Q: What is the target, and where does the binder sit?

A: The target is a DMSO reductase family type II enzyme chaperone from Pseudomonadota. The site is a mostly helical surface with adjoining loops, and the binder is a nanobody.

Q: Here are the sequences, each numbered straight along its chain, without an antibody numbering scheme.

Target: MTAAHAPPMPAVARAEARGSIYRLAAAALGYPLAETQQAFADGRFHQSLDDAWQRLSGEPWPRLAPSASLTDLEVGYMATFIHGDKGKPRVPLVANAYPDLLAGLSPGSYLLNVQAFYRHFGLTAALGDEGLKDEPDHLVAMLEFCALLCHLERRALEGDADVSPYRRAQRDFLARCLGPLLHAVRESYARQRDLGLDATLEHLIETLPDWADRQCRALEAEVGPCPDPGSSKATPDTASQPLWD

Starting nanobody: EVQLVESGGGLVQPGGSLRLSCAASRFLLSIAFMYWVRQAPGKGLEWVSEIFFVIGFTKYPDSVKGRFTISRDNAKNTLYLQMNSLRPEDTAVYYCAAELDKGTVPPGEPTDYRGQGTLVTVSS

Here is the predicted structure of the unmutated complex.
Amino acid sequence: MTAAHAPPMPAVARAEARGSIYRLAAAALGYPLAETQQAFADGRFHQSLDDAWQRLSGEPWPRLAPSASLTDLEVGYMATFIHGDKGKPRVPLVANAYPDLLAGLSPGSYLLNVQAFYRHFGLTAALGDEGLKDEPDHLVAMLEFCALLCHLERRALEGDADVSPYRRAQRDFLARCLGPLLHAVRESYARQRDLGLDATLEHLIETLPDWADRQCRALEAEVGPCPDPGSSKATPDTASQPLWD
Amino acid sequence: EVQLVESGGGLVQPGGSLRLSCAASRFLLSIAFMYWVRQAPGKGLEWVSEIFFVIGFTKYPDSVKGRFTISRDNAKNTLYLQMNSLRPEDTAVYYCAAELDKGTVPPGEPTDYRGQGTLVTVSS
Repeated sequence: MTAAHAPPMPAVARAEARGSIYRLAAAALGYPLAETQQAFADGRFHQSLDDAWQRLSGEPWPRLAPSASLTDLEVGYMATFIHGDKGKPRVPLVANAYPDLLAGLSPGSYLLNVQAFYRHFGLTAALGDEGLKDEPDHLVAMLEFCALLCHLERRALEGDADVSPYRRAQRDFLARCLGPLLHAVRESYARQRDLGLDATLEHLIETLPDWADRQCRALEAEVGPCPDPGSSKATPDTASQPLWD
Repeated sequence: EVQLVESGGGLVQPGGSLRLSCAASRFLLSIAFMYWVRQAPGKGLEWVSEIFFVIGFTKYPDSVKGRFTISRDNAKNTLYLQMNSLRPEDTAVYYCAAELDKGTVPPGEPTDYRGQGTLVTVSS
């Protein structure tokens, strides 16, 4: 891979590229909007994603045929992520729908853990735009949180402030929450056939899990390995410091 | 030609309320990072609210938390700042601002945008 042999990328450029991928993935995997379909159709979405993808991986993002209309994008999205058999989506986008991710926790306890990440950074849902407010473990919410963390990292770099809290939060959230969910969604989607999902959304589902693993490893190289969850006694460094300040 | 146009400023008594509006054009709402900043006379810029457009995550500094609320209307492509319990120290020019992903603006255009500003004066 050319990215593995390239000189190190400046930290600001890495944060920007990572943030772009999170932002674009969240936009694509959110409920379809006319603006999103238009960006697929006119090539802007591909160009933006390809640029960020190449900067981090050294490989191009493939050119994929867009859905012909907003209706086609919606039909494929609904068939995949909203509708399904026996009262549940064919491919759920919420973590609590995947029992193996919960590691023995109740769905409520898992949600509280995710919310602890958001609360640490002072985040609340906006009034009047609460479509996903009751699903803090939704893939789109997790992607946007990671985009926000990349944004905060970039601002800290530009202001010569400590970036470590933002990098540690990204590392931990990728390892504990976003990465596992991405893998589960890909595995669930792999069991499906002929749902008519937009090619860009399909490719995002297929490629983001390994990409997220690579981002997590890159962050661990910068700020150390992710501590075991819930083992503050066995992790002295995290016990002597605030979690992400 | 990304544009941000603020309105709704004016003179208000302490304890009063105002709602600022920001009409935005020509960018993808779902990937824009939007915020309000203010500049009091003789002072630097201070952030007063932030919103991430798709999920609607919001963040406020302690100076305005509980008094100011950011919101948006996607159908009108408009960002709002509801300001309640206004104090004389809230007197400032308020700017709507956006930080866009580099790949979502036309080639050669900047990624940071700020409107002309709207003056809010809180005075007895």

What do the comparisons rest on?

A: Every structure and binding outcome here comes from computation, not experiment. Each round compares one mutation with the baseline, the best design so far.

Q: What does I31N do in CDR1?

A: Computed binding holds about level, so the baseline stays. Isoleucine and asparagine both only graze target Arg23, which may explain why the swap matters little here.

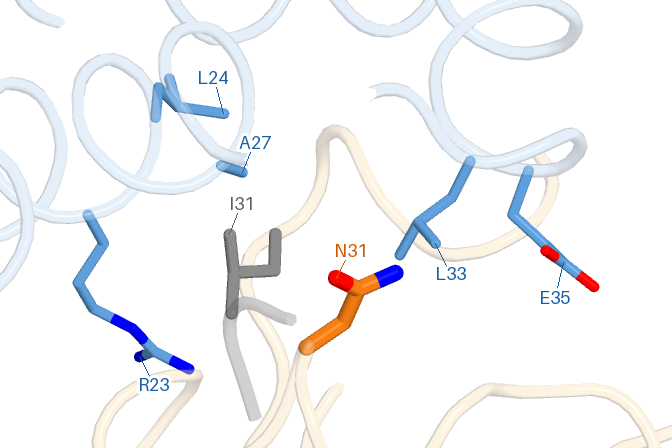
I31N near target Arg23, Leu24 and Ala27, with the old side chain gray, the new one orange and target residues blue. The close-ups each come from a single predicted structure, whose polar contacts are dashed; only those that persist from model to model count as bonds in the text.

Q: And D101T, in CDR3?

A: Predicted binding is much the same, and the mutation is not kept. Aspartate hydrogen-bonds to target Ser20, whereas threonine bonds to target Arg23 and rests against Leu24. This looks like an even trade.

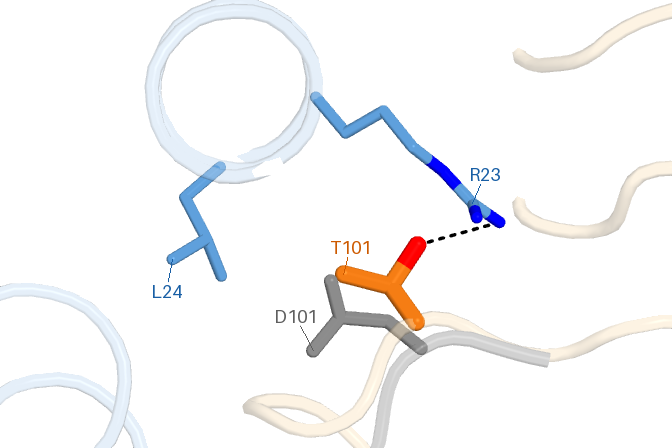
D101T beside target Arg23 and Leu24, with the old binder overlaid on the new pose.

Q: How does G56I fare in CDR2?

A: It is a poorer predicted binder, so glycine stays. Binder Gly56 forms a backbone-to-backbone hydrogen bond with target Ala126. The mutant cannot be placed reliably, so it is only a guess that a branched side chain crowds this close approach.

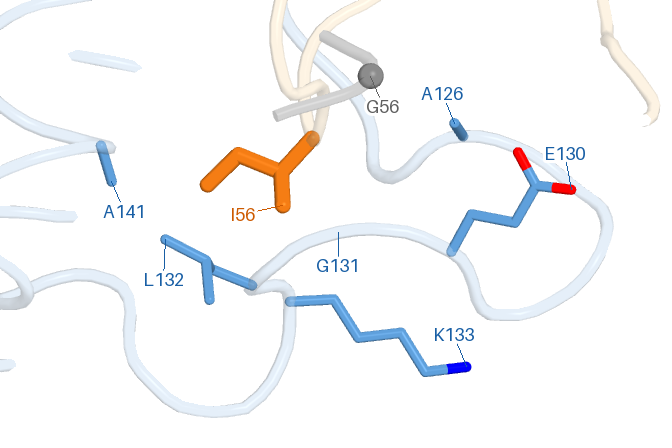
G56I with target Ala126, Leu132 and Ala141.

Q: What about F52S, in the same loop?

A: Computed binding goes up, and F52S enters the baseline. Phenylalanine lies against target Leu148, while serine touches and hydrogen-bonds to target Glu144, whose carboxylate suits a hydroxyl partner. The backbones of binder Leu29 and Ile31 gain bonds to target Glu35 and Arg23, respectively, although binder Arg72 loses its salt bridge to target Asp129. The smaller residue may let the loops settle closer.

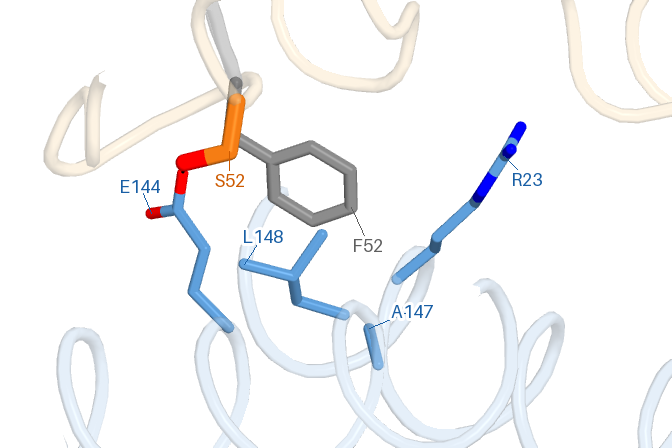
F52S among target Arg23, Glu144, Ala147 and Leu148.

Q: What happens next door with F53G?

A: Computed binding goes down, and the baseline stands. Binder Phe53 nestles among target Arg23, Ala26, Glu144 and Ala147, with its backbone bonded to Glu144. Glycine hardly reaches that glutamate, and binder Ser52 loses its bond to it too. The ring probably both fills space and steadies the loop.

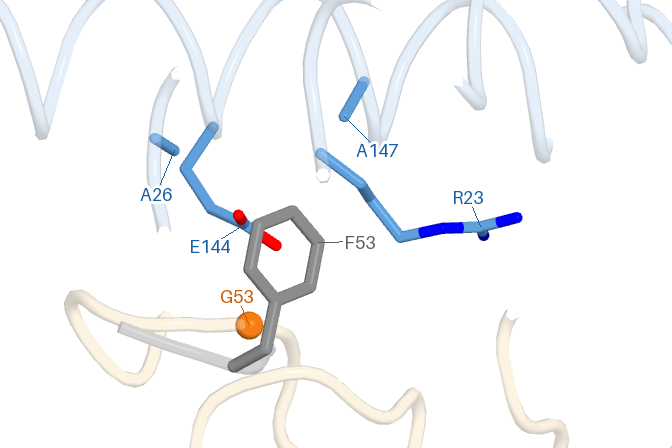
F53G among target Arg23, Ala26, Glu144 and Ala147.

Q: And F33M, in CDR1?

A: This makes a poorer predicted binder and is dropped. Phenylalanine spans target Arg23, Leu148 and His151, but methionine retains only Leu148. A flexible chain seems to cover this patch less well than a flat ring.

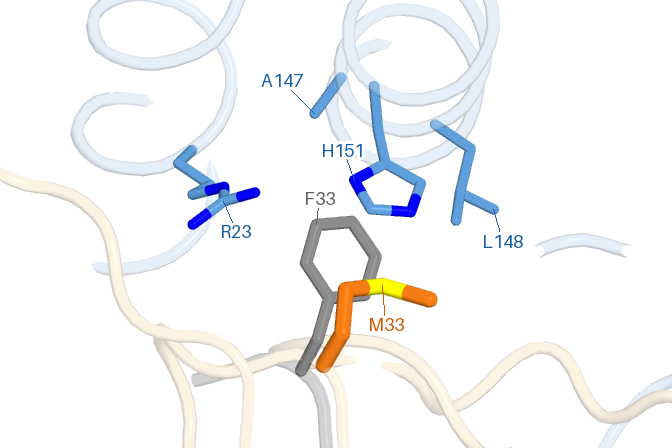
F33M beside target Arg23, Leu148 and His151.

Q: What does V54N do in CDR2?

A: Predicted binding goes down, so valine remains. It contacts target Ala26, Ala27 and Val140. Asparagine trades that packing for contact with target Glu144 and new hydrogen bonds to Glu144 and the Ala26 backbone. These may not repay the cost of stripping water from an amide in a nonpolar spot.

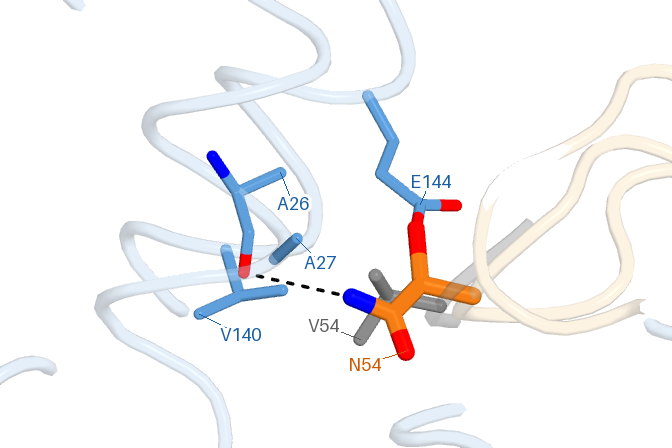
V54N among target Ala26, Ala27, Val140 and Glu144.

Q: Back at binder position 53, what about F53R?

A: It is a far poorer predicted binder and is set aside. Arginine forms a salt bridge with target Glu35 but gives up the ring's contacts, and binder Gly56 loses a backbone bond to target Glu144. The charge pair apparently cannot replace the packing.

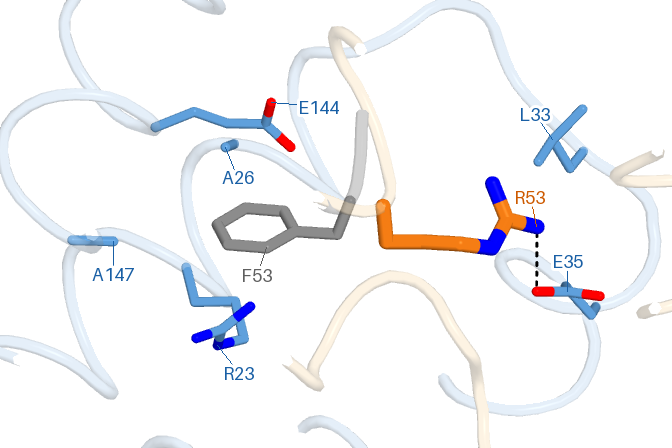
F53R with target Arg23, Ala26, Glu35 and Glu144.

Q: How does T58S, further along CDR2, compare?

A: Computed binding is about unchanged, and threonine stays. Serine preserves the backbone pairing with target Thr124, while losing a further bond to that residue's backbone and the contact with target Ala126. Those extras seem dispensable.

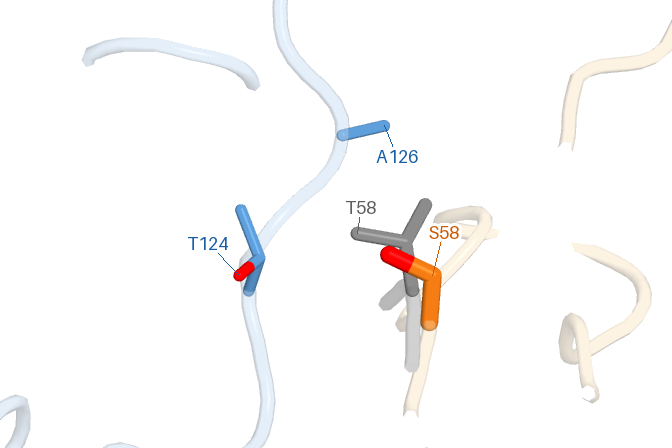
T58S beside target Thr124 and Ala126.

Q: And T58W?

A: Computed binding goes down sharply, leaving the baseline as it is. Tryptophan keeps the backbone pairing and spreads over target Thr124, Ala125 and Ala126, while binder Leu29 loses its bond to target Glu35. Threonine's extra hydrogen bond goes too, but serine tolerates that loss, so bulk is the likelier problem.

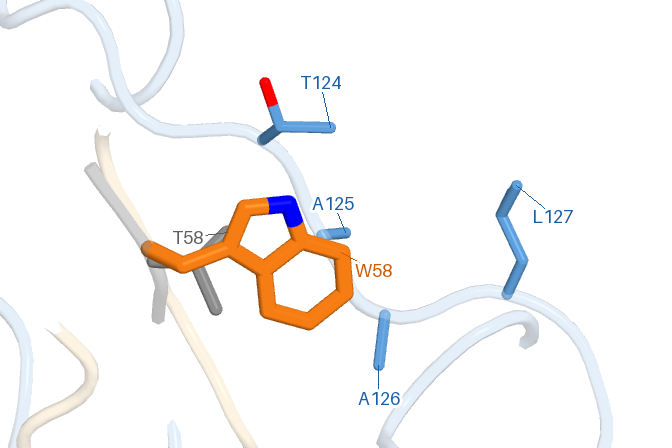
T58W along target Thr124, Ala125, Ala126 and Leu127.

Q: What does T104L do in CDR3?

A: It gives a far better predicted binder and joins F52S in the baseline. Threonine merely brushes target Ser48, whereas leucine reaches target Leu24, Ala27 and Phe45. Binder Ser52 and Phe57 also gain contact with target Leu148. Burying hydrophobic surface plausibly outweighs the loss of some CDR1 contacts.

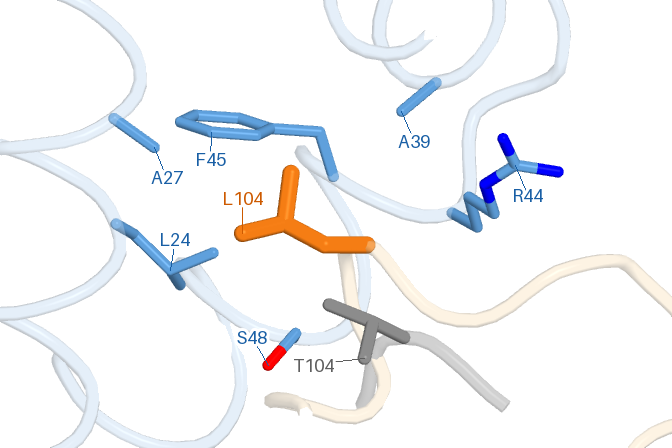
T104L among target Leu24, Ala27, Phe45 and Ser48.

Q: What about D101E nearby?

A: Predicted binding goes down, so aspartate is retained. In this baseline it hydrogen-bonds to target Ser20 and Ser48. Glutamate keeps the Ser20 bond, loses the other and forms a salt bridge with target Arg23, while binder Glu99 loses its own bridge and backbone bond to that arginine. The longer acid may simply displace its neighbor.

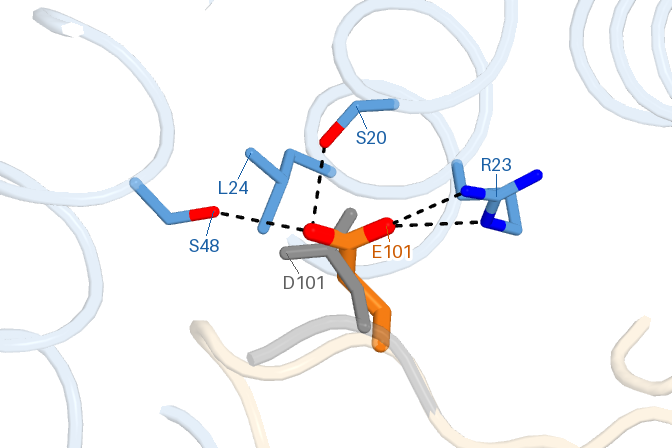
D101E with target Ser20, Arg23, Leu24 and Ser48.

Q: How does the round with L29F, in CDR1, go?

A: Computed binding goes up, and L29F is carried forward. Leucine has no consistent target contact, while phenylalanine bonds through its backbone to target Glu35. The pose shifts, with binder Ser30 also bonding to that glutamate and binder Leu28 meeting target Ala39 and Arg44, though some contacts elsewhere go. The ring has no packing partner on the target, so it may help by reshaping the loop.

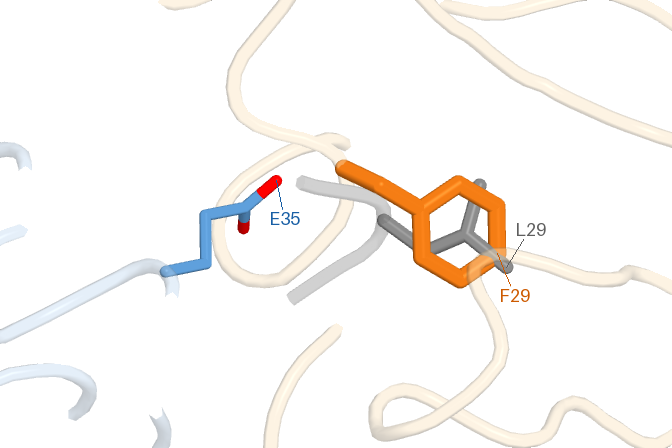
L29F near target Glu35, with the old binder overlaid on the new pose.

Q: And I31E?

A: The result is a far poorer predicted binder, and isoleucine stays. It now lies against target Arg23 and Ala27. Glutamate keeps the backbone bond to Arg23 but moves its packing to target Leu24. Binder Glu50 loses its links to target His151 and Arg155, and new contacts appear at the target's C-terminal tail. Asparagine's neutral result comes from a baseline where this position is barely engaged, so either the charge or the lost packing could be responsible.

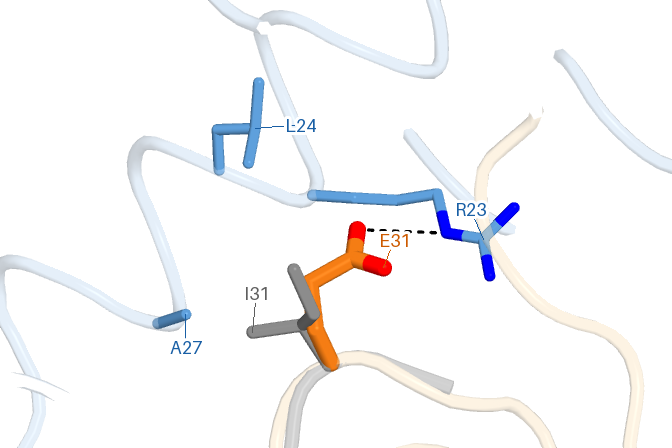
I31E beside target Arg23, Leu24 and Ala27.

Q: What does F27H do, also in CDR1?

A: Computed binding goes down steeply, and the mutation is discarded. Phenylalanine only skims target Glu35, while histidine presses against it and adds a backbone bond. However, the pose moves and binder Leu28 loses target Glu35, Ala39 and Arg44. The phenylalanine may support the loop's shape, though its direct contacts do not explain the result.

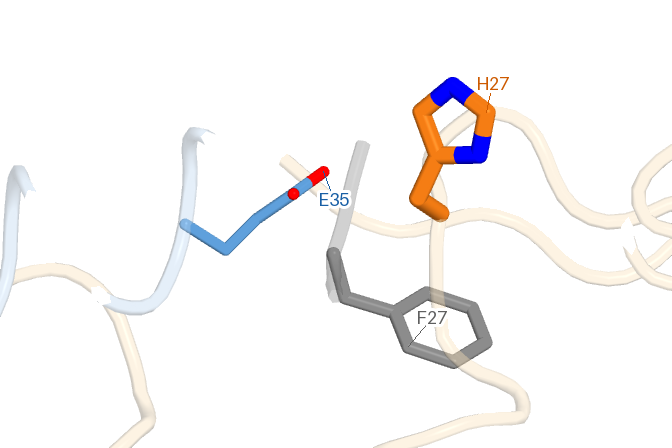
F27H near target Glu35, with the old binder overlaid on the new pose.

Q: What about F53R on the current baseline?

A: Again it is a far poorer predicted binder and is not kept. Arginine preserves the backbone bond to target Glu144, but of the ring's packing partners it keeps only target Arg23, bringing positive charges together. Binder Ile31 also loses its hold on target Arg23 and Ala27. Repulsion may contribute, but lost ring packing is common to every replacement here.

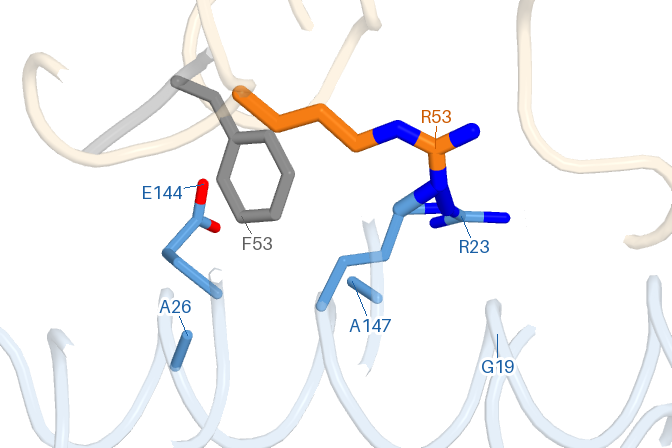
F53R among target Arg23, Ala26, Glu144 and Ala147.

Q: Which design ranks highest overall?

A: The one carrying F52S, T104L and L29F. It is a far better predicted binder than the start, with a confidently modelled interface.

Its sequence: EVQLVESGGGLVQPGGSLRLSCAASRFLFSIAFMYWVRQAPGKGLEWVSEISFVIGFTKYPDSVKGRFTISRDNAKNTLYLQMNSLRPEDTAVYYCAAELDKGLVPPGEPTDYRGQGTLVTVSS

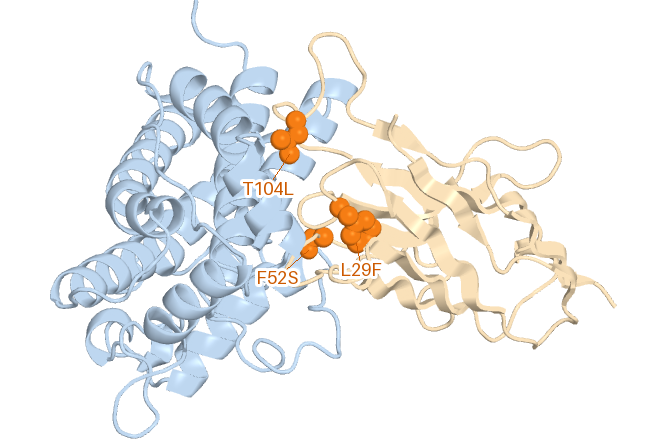
The final complex, with the target pale blue, the binder pale orange and side chains that differ from the start as orange spheres.

Q: So what does this target want from a binder?

A: The predictions favor a CDR2 gathered around target Glu144, with a small hydrogen-bonding residue at binder position 52 and backbone bonds from positions 53 to 55. They prefer aromatic rings at binder positions 33 and 53, and nonpolar side chains at 54 and 104. In the final pose, binder Leu104 rests against target Arg44 and Ser48, so its exact partners vary. Binder Gly56 and a small residue at 58 pair with the backbone of target Ala126 and Thr124, with binder Phe57 adding packing.

In CDR1, the predictions favor Phe27, Phe29 and Ile31, with the loop's backbone bonded to target Glu35 and Arg23. Binder Glu50, Glu99 and Asp101 meet target Arg155, Arg154 and Arg23, respectively.

They disfavor bulk at binder positions 52, 56 and 58, glycine or arginine at 53, and glutamate at 31 or 101. A new hydrogen bond or salt bridge tends not to help computed binding when it costs established packing.